Supplementary Note: Stepwise redesign of a nanobody against a Rikenellaceae thioredoxin

The target is a thioredoxin from Rikenellaceae, possibly one domain of a longer protein. Thioredoxins are small enzymes that reduce disulfide bonds through a Cys-Gly-Pro-Cys active site. Every structure described here is a computed model, and every statement about binding rests on calculated interface scores, not on experiments.

Target sequence: MNNFKQTISRTTPTLVDFYATWCGPCRTMHPILDRLAETLGSRVTILRYDIDDPQNAELVAEHSVRSVPTLVLYRAGRVAWRGSGVVSADHLADIIARIEKER

The binder is a nanobody, a single antibody domain of 117 residues, numbered sequentially along the chain shown.

Starting nanobody sequence: EVQLVESGGGLVQPGGSLRLSCVGSGRTFRTNPTGWYRQAPGQEPEFLARILPDGSTTYADSVKGRFTISRDLAKSTVYLQMDYLKPEDTAVYYCNAFIDRTLHFAWGQGTQVTVSS

The site surrounds the active-site motif. On the target it is made of W22 and P25, the loop residues I51 and D52, the loop segment R66, S67 and V68, and A61 on a helix. In the starting model, W22 was the hub: binder residues P33 (CDR1), R50 and L52 (CDR2), and F98 and F105 (CDR3) all packed against it. R50 also formed a salt bridge with target D52, and framework residues Y37, E44 and F47 contacted D52 or A61. In CDR3, L103 packed on P25 and shared a backbone-to-backbone hydrogen bond with V68, while H104 lay against R66 and S67. Each step below was compared with the baseline, meaning the best design up to that point.

1. Step 1 made the swap L52R in CDR2 of the starting design. It was predicted to be strongly deleterious, and the baseline was unchanged. L52 had packed its greasy side chain on target W22; the position of R52 could not be modelled with confidence. A likely reason is that a long, charged side chain is a poor substitute for an oily one against tryptophan.

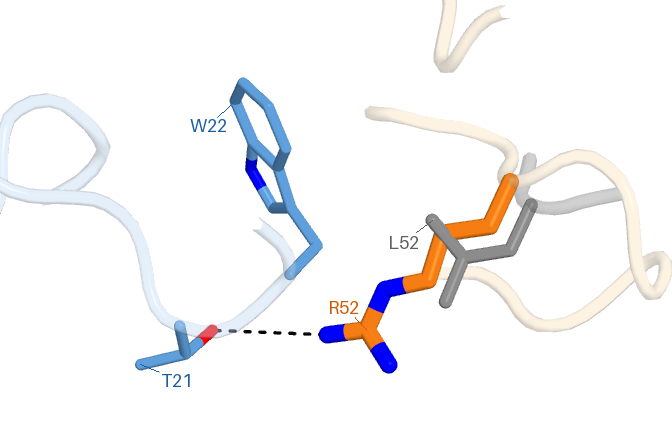
Close-up of L52R with target residues T21 and W22; the old side chain is gray, the new one orange and the target's residues blue. Each close-up shows one of several predicted models, with close polar atoms joined by dashes; the discussion ignores those that don't recur across predictions.

2. Step 2 tested H104L in CDR3. Predicted affinity fell, so the starting design remained the baseline. H104 had rested on target R66 and S67, whereas L104 had no reliable placement. Leucine is similar in bulk but lacks the polar, aromatic ring of histidine, which may matter beside an arginine and a serine.

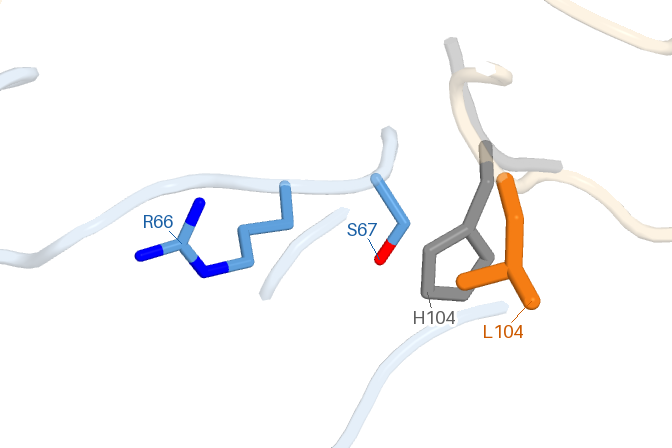
Close-up of H104L with target residues R66 and S67.

3. Step 3 was L103V, also in CDR3. The swap was predicted to diminish binding severely, and it was not carried forward. In the baseline, L103 packed on target P25 while its backbone hydrogen-bonded to the backbone of V68. The model gave no trustworthy position for V103. Valine is just as oily but shorter, so it probably fills the space by P25 less well.

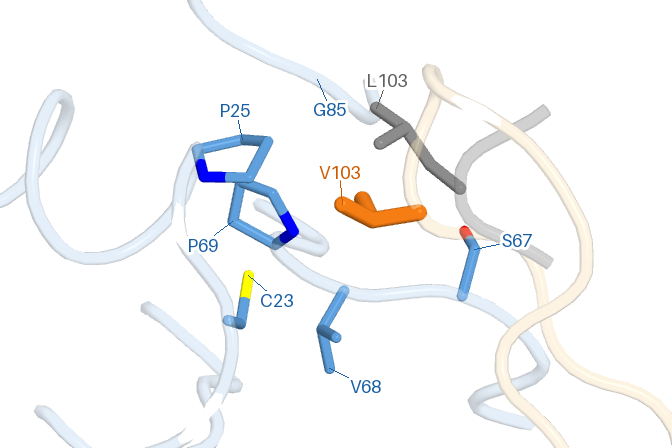
Close-up of L103V with target residues C23, P25, S67, V68, P69 and G85.

4. Step 4 combined L52V with L103E. The pair was predicted to be neutral, and the baseline stayed as it was. V52 still packed on target W22, and E103 still packed on P25, although the backbone hydrogen bond with V68 was no longer seen. Elsewhere, binder E44 gained a hydrogen bond to S64, T58 met D52 and D61 met P54, while Y37 lost its hydrogen bond to D52 and F105 its contact with I51. These gains and losses may have offset each other; the separate effect of each swap is unknown.

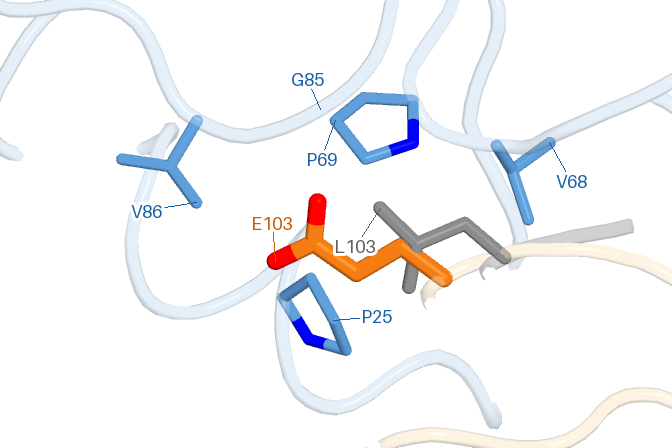
Close-up of L103E with target residues P25, V68, P69, G85 and V86.

5. Step 5 paired R50G in CDR2 with H104N in CDR3. Predicted affinity was far lower than the baseline's, and neither swap was kept. R50 had packed on target W22 and formed the salt bridge with D52; H104 had covered R66 and S67. Neither replacement could be placed confidently. Glycine has no side chain with which to pair with D52, a plausible cause of much of the loss, but this step alone cannot divide the blame.

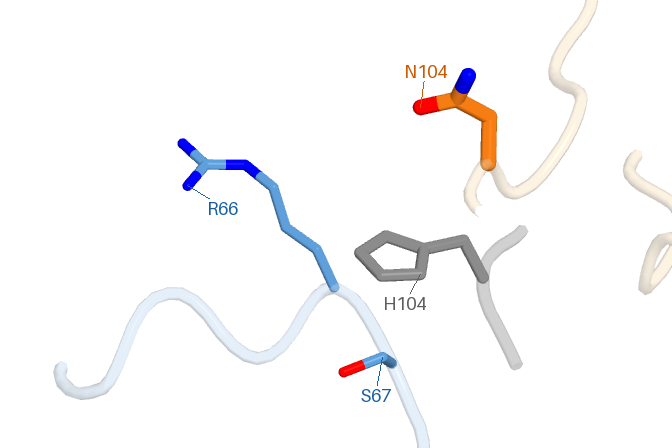
Close-up of H104N, laid onto the earlier design's pose, with target residues R66 and S67.

6. Step 6 changed R50 alone, as R50L. It was predicted to be strongly deleterious, leaving the starting design as the baseline. Leucine could in principle still offer an oily surface to target W22, but it has no charge to answer D52, and its pose was uncertain. The loss of the salt bridge is the simplest inference.

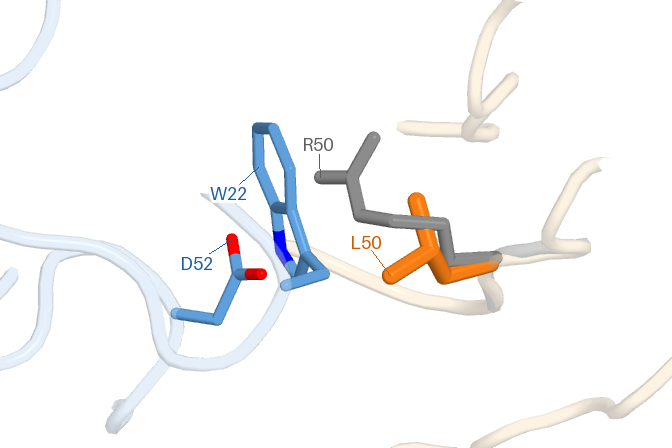
Close-up of R50L, laid onto the earlier design's pose, with target residues W22 and D52.

7. Step 7 joined two CDR3 swaps, L103F and F105L. Together they were predicted to diminish binding greatly, and the baseline held. L103 had contacted target P25 and V68, and F105 had packed on W22 and I51; neither new side chain settled into a dependable position. The exchange took an aromatic ring away from W22, which may have hurt, but the two effects cannot be separated.

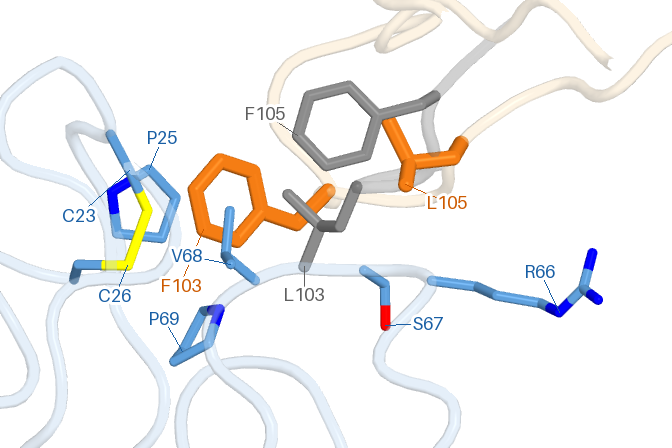
Close-up of L103F and F105L with target residues C23, P25, C26, R66, S67, V68 and P69.

8. Step 8 put L52I together with F105L. A large drop in predicted affinity followed, and the pair was set aside. Both original residues packed on target W22, with F105 also touching I51, and both replacements lacked a confident placement. All the side chains involved are oily, so a change in polarity is not the explanation; poorer filling of the surface around W22 is possible.

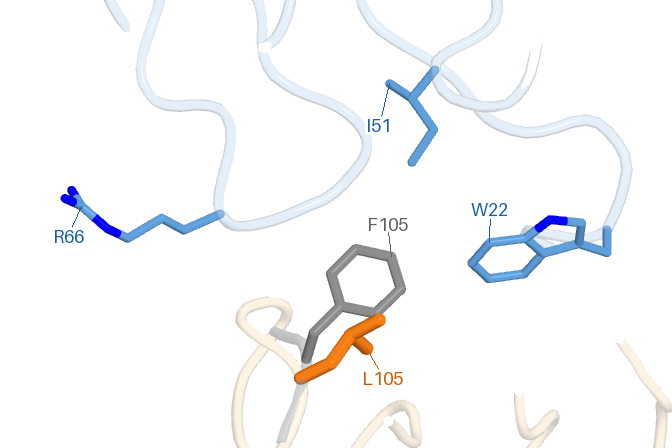
Close-up of F105L, laid onto the earlier design's pose, with target residues W22, I51 and R66.

9. Step 9 coupled L52T in CDR2 with F98Y in CDR3. The combination was predicted to be deleterious, so the baseline did not move. L52 had packed on target W22, and F98 on W22 and V68. Neither T52 nor Y98 was positioned reliably. Threonine is smaller and more polar than leucine, which could weaken the cover over W22, but the pair leaves the contribution of each swap open.

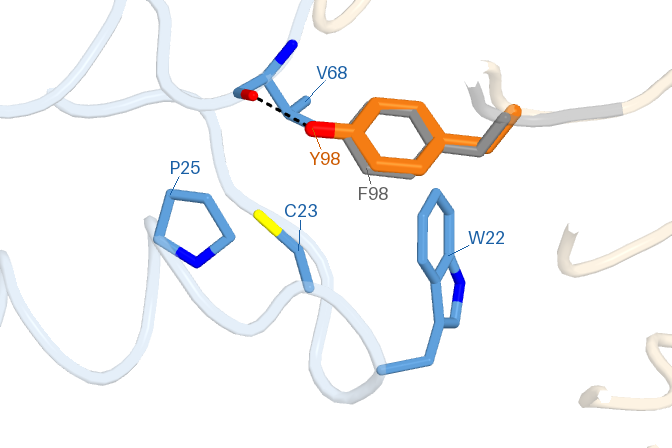
Close-up of F98Y with target residues W22, C23, P25 and V68.

10. Step 10 made T31V in CDR1 and D54S in CDR2. Predicted affinity was lower, and the starting design was retained. Neither T31 nor D54 had a steady contact with the target beforehand, and neither new residue had a confident pose afterwards. The contacts therefore do not explain this result.

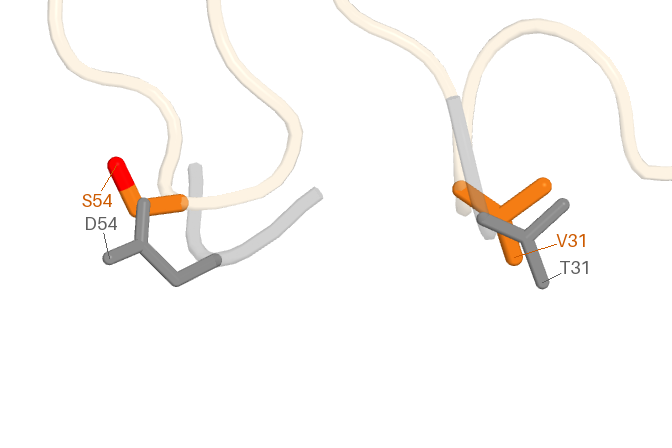
Close-up of T31V and D54S, with no target residue close enough to be drawn.

11. Step 11 returned to position 104 with H104Y. This swap was predicted to be beneficial, and it became part of the baseline. Y104 packed on the same target residues as H104 had, R66 and S67. Tyrosine keeps an aromatic ring with a polar group and adds size, so it may cover this pair more fully.

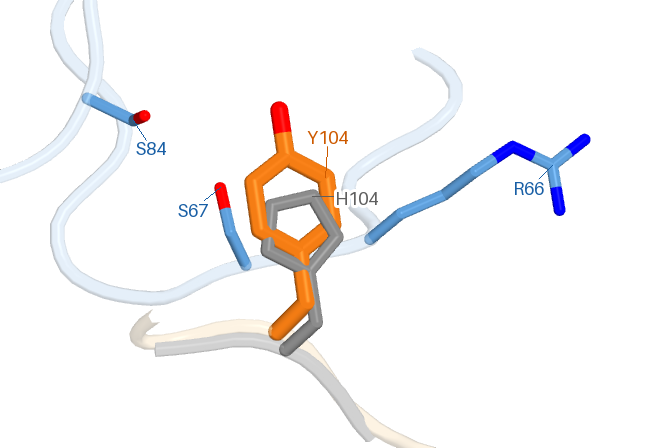
Close-up of H104Y with target residues R66, S67 and S84.

12. Step 12 tried L52I by itself on the baseline carrying Y104. It was predicted to be deleterious and was dropped. Where L52 had packed firmly on target W22, I52 kept only a marginal contact. Isoleucine matches leucine in size and oiliness, so the difference in side-chain shape is the probable cause.

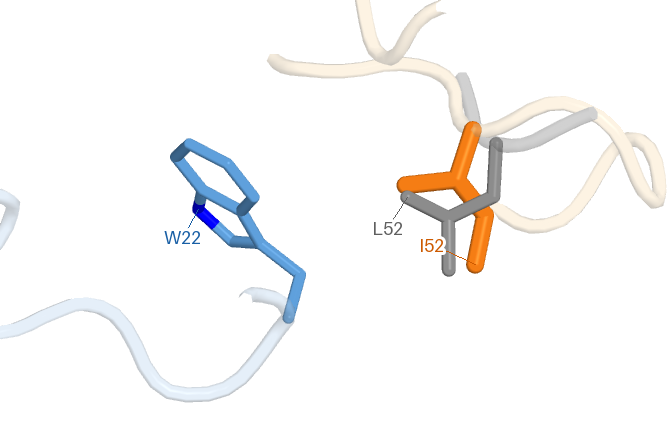
Close-up of L52I with target residue W22.

13. Step 13 tested F98Y without a partner. Predicted affinity rose, and Y98 joined Y104 in the baseline. The new residue kept the packing of F98 on target W22 and V68, and its side chain added a hydrogen bond to the backbone of V68. That extra polar contact, gained without giving up the ring, probably accounts for the improvement.

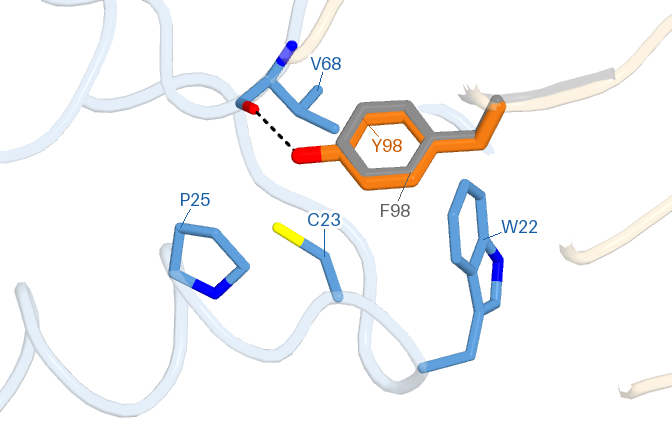
Close-up of F98Y with target residues W22, C23, P25 and V68.

14. Step 14 replaced the newer tyrosine at position 104, as Y104R. The swap was predicted to diminish binding, and Y104 stayed. Y104 had packed on target R66 and S67, but R104 made only faint contact with them. Placing one positive charge near another, that of R66, is likely to be unfavorable, and the aromatic surface is lost as well.

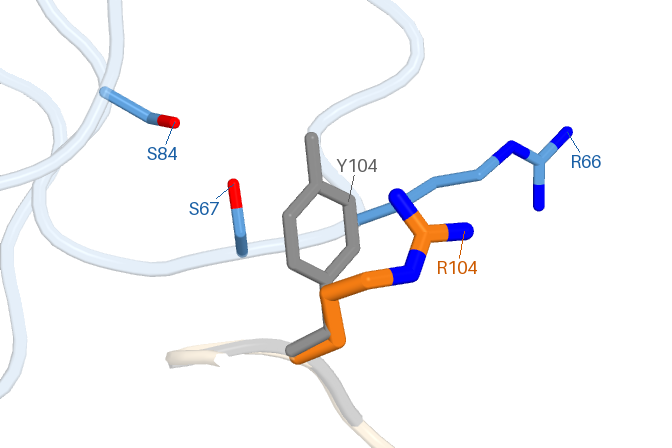
Close-up of Y104R with target residues R66, S67 and S84.

15. Step 15 was R50A, made on the baseline with Y98 and Y104. Predicted affinity fell steeply, and R50 was kept. The arginine had packed on target W22 and bridged to D52; A50 had no confident pose. Alanine is small and uncharged, so it can supply neither the reach nor the charge that D52 appears to call for.

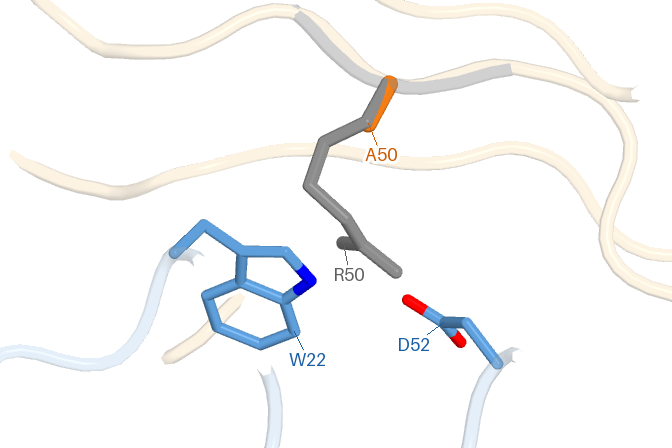
Close-up of R50A, laid onto the earlier design's pose, with target residues W22 and D52.

16. Step 16 introduced L103Y. It was predicted to boost binding, and the baseline took it up. Y103 still packed on target P25 and kept the backbone hydrogen bond with V68, while also reaching G85. Around it, E44 hydrogen-bonded to S64, R50 packed on D52 and D61 packed on P54; Y37 lost its hydrogen bond to D52, E44 its contact with A57, and F105 its contact with I51. The larger aromatic side chain probably helped by covering more of the target.

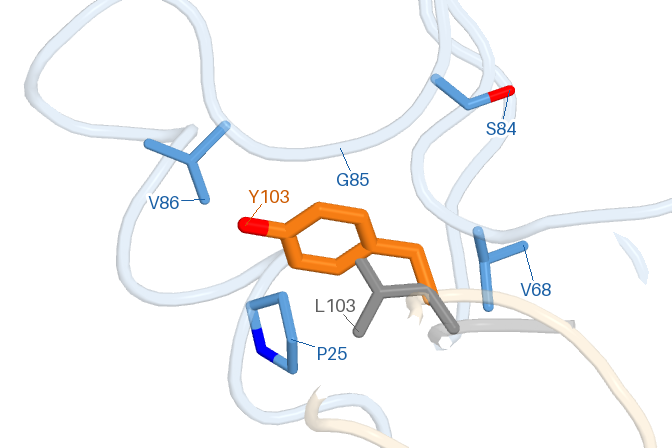
Close-up of L103Y with target residues P25, V68, S84, G85 and V86.

17. Step 17 combined D100E and F105I in CDR3. The pair was predicted to be beneficial and entered the baseline. E100 packed on target P25, as D100 had. I105 kept the contacts of F105 with W22 and R66, and added packing on V68 and a backbone-to-backbone hydrogen bond with R66. Y37 regained its hydrogen bond to D52 and packed there too, while E44 moved from A61 and S64 to A57. The added contacts at 105 offer a reason, but the share of each swap is unresolved.

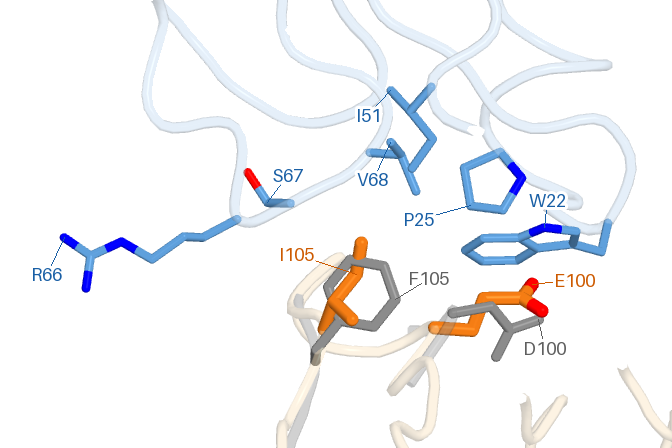
Close-up of D100E and F105I with target residues W22, P25, I51, R66, S67 and V68.

The design from step 17 was the best overall, with predicted affinity far higher than the starting design's. It carries F98Y, D100E, L103Y, H104Y and F105I.

Final nanobody sequence: EVQLVESGGGLVQPGGSLRLSCVGSGRTFRTNPTGWYRQAPGQEPEFLARILPDGSTTYADSVKGRFTISRDLAKSTVYLQMDYLKPEDTAVYYCNAYIERTYYIAWGQGTQVTVSS

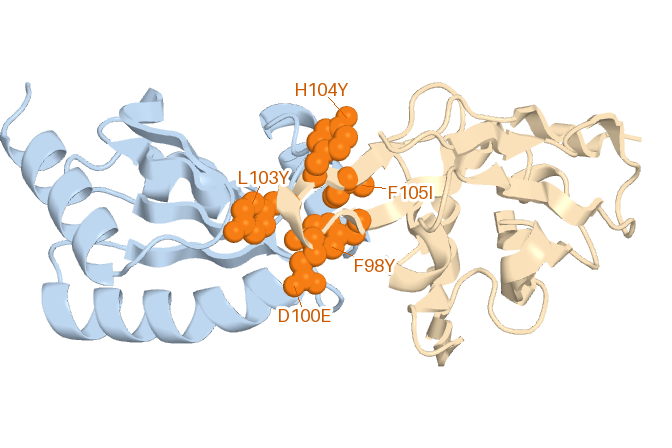
The whole final complex, with the target pale blue, the binder pale orange and the side chains that differ from the start shown as orange spheres.

What this target wants from a binder, as far as the predictions go, is a snug, largely aromatic and oily surface around W22, P25 and V68, anchored by a positive charge at D52. Position 50 gave the clearest lesson: arginine is favored, and glycine (in a pair), leucine and alanine all came with large predicted losses. Position 98 favors an aromatic ring with a polar tip, since tyrosine packs on W22 and V68 and also hydrogen-bonds to the backbone of V68.

At position 103, the predictions favor a large aromatic side chain with some polarity: tyrosine reached both P25 and G85, while the shorter valine fared badly. Glutamate was tolerated and phenylalanine was not, but each was tested only in a pair. At position 104, tyrosine is preferred over histidine beside R66 and S67; leucine and arginine were worse, so a purely oily or positively charged side chain is best avoided. This contact is not among the confident ones in the final model, so its role there is less certain.

Position 52 favors leucine facing W22. Arginine and isoleucine were both predicted to weaken binding, while valine passed only alongside another swap. At 105, isoleucine did well together with D100E, and leucine appeared only in pairs that did poorly, so the preference there is provisional, as is that for glutamate at 100. Finally, the loss with T31V and D54S warns that residues without steady contacts are not automatically free to change.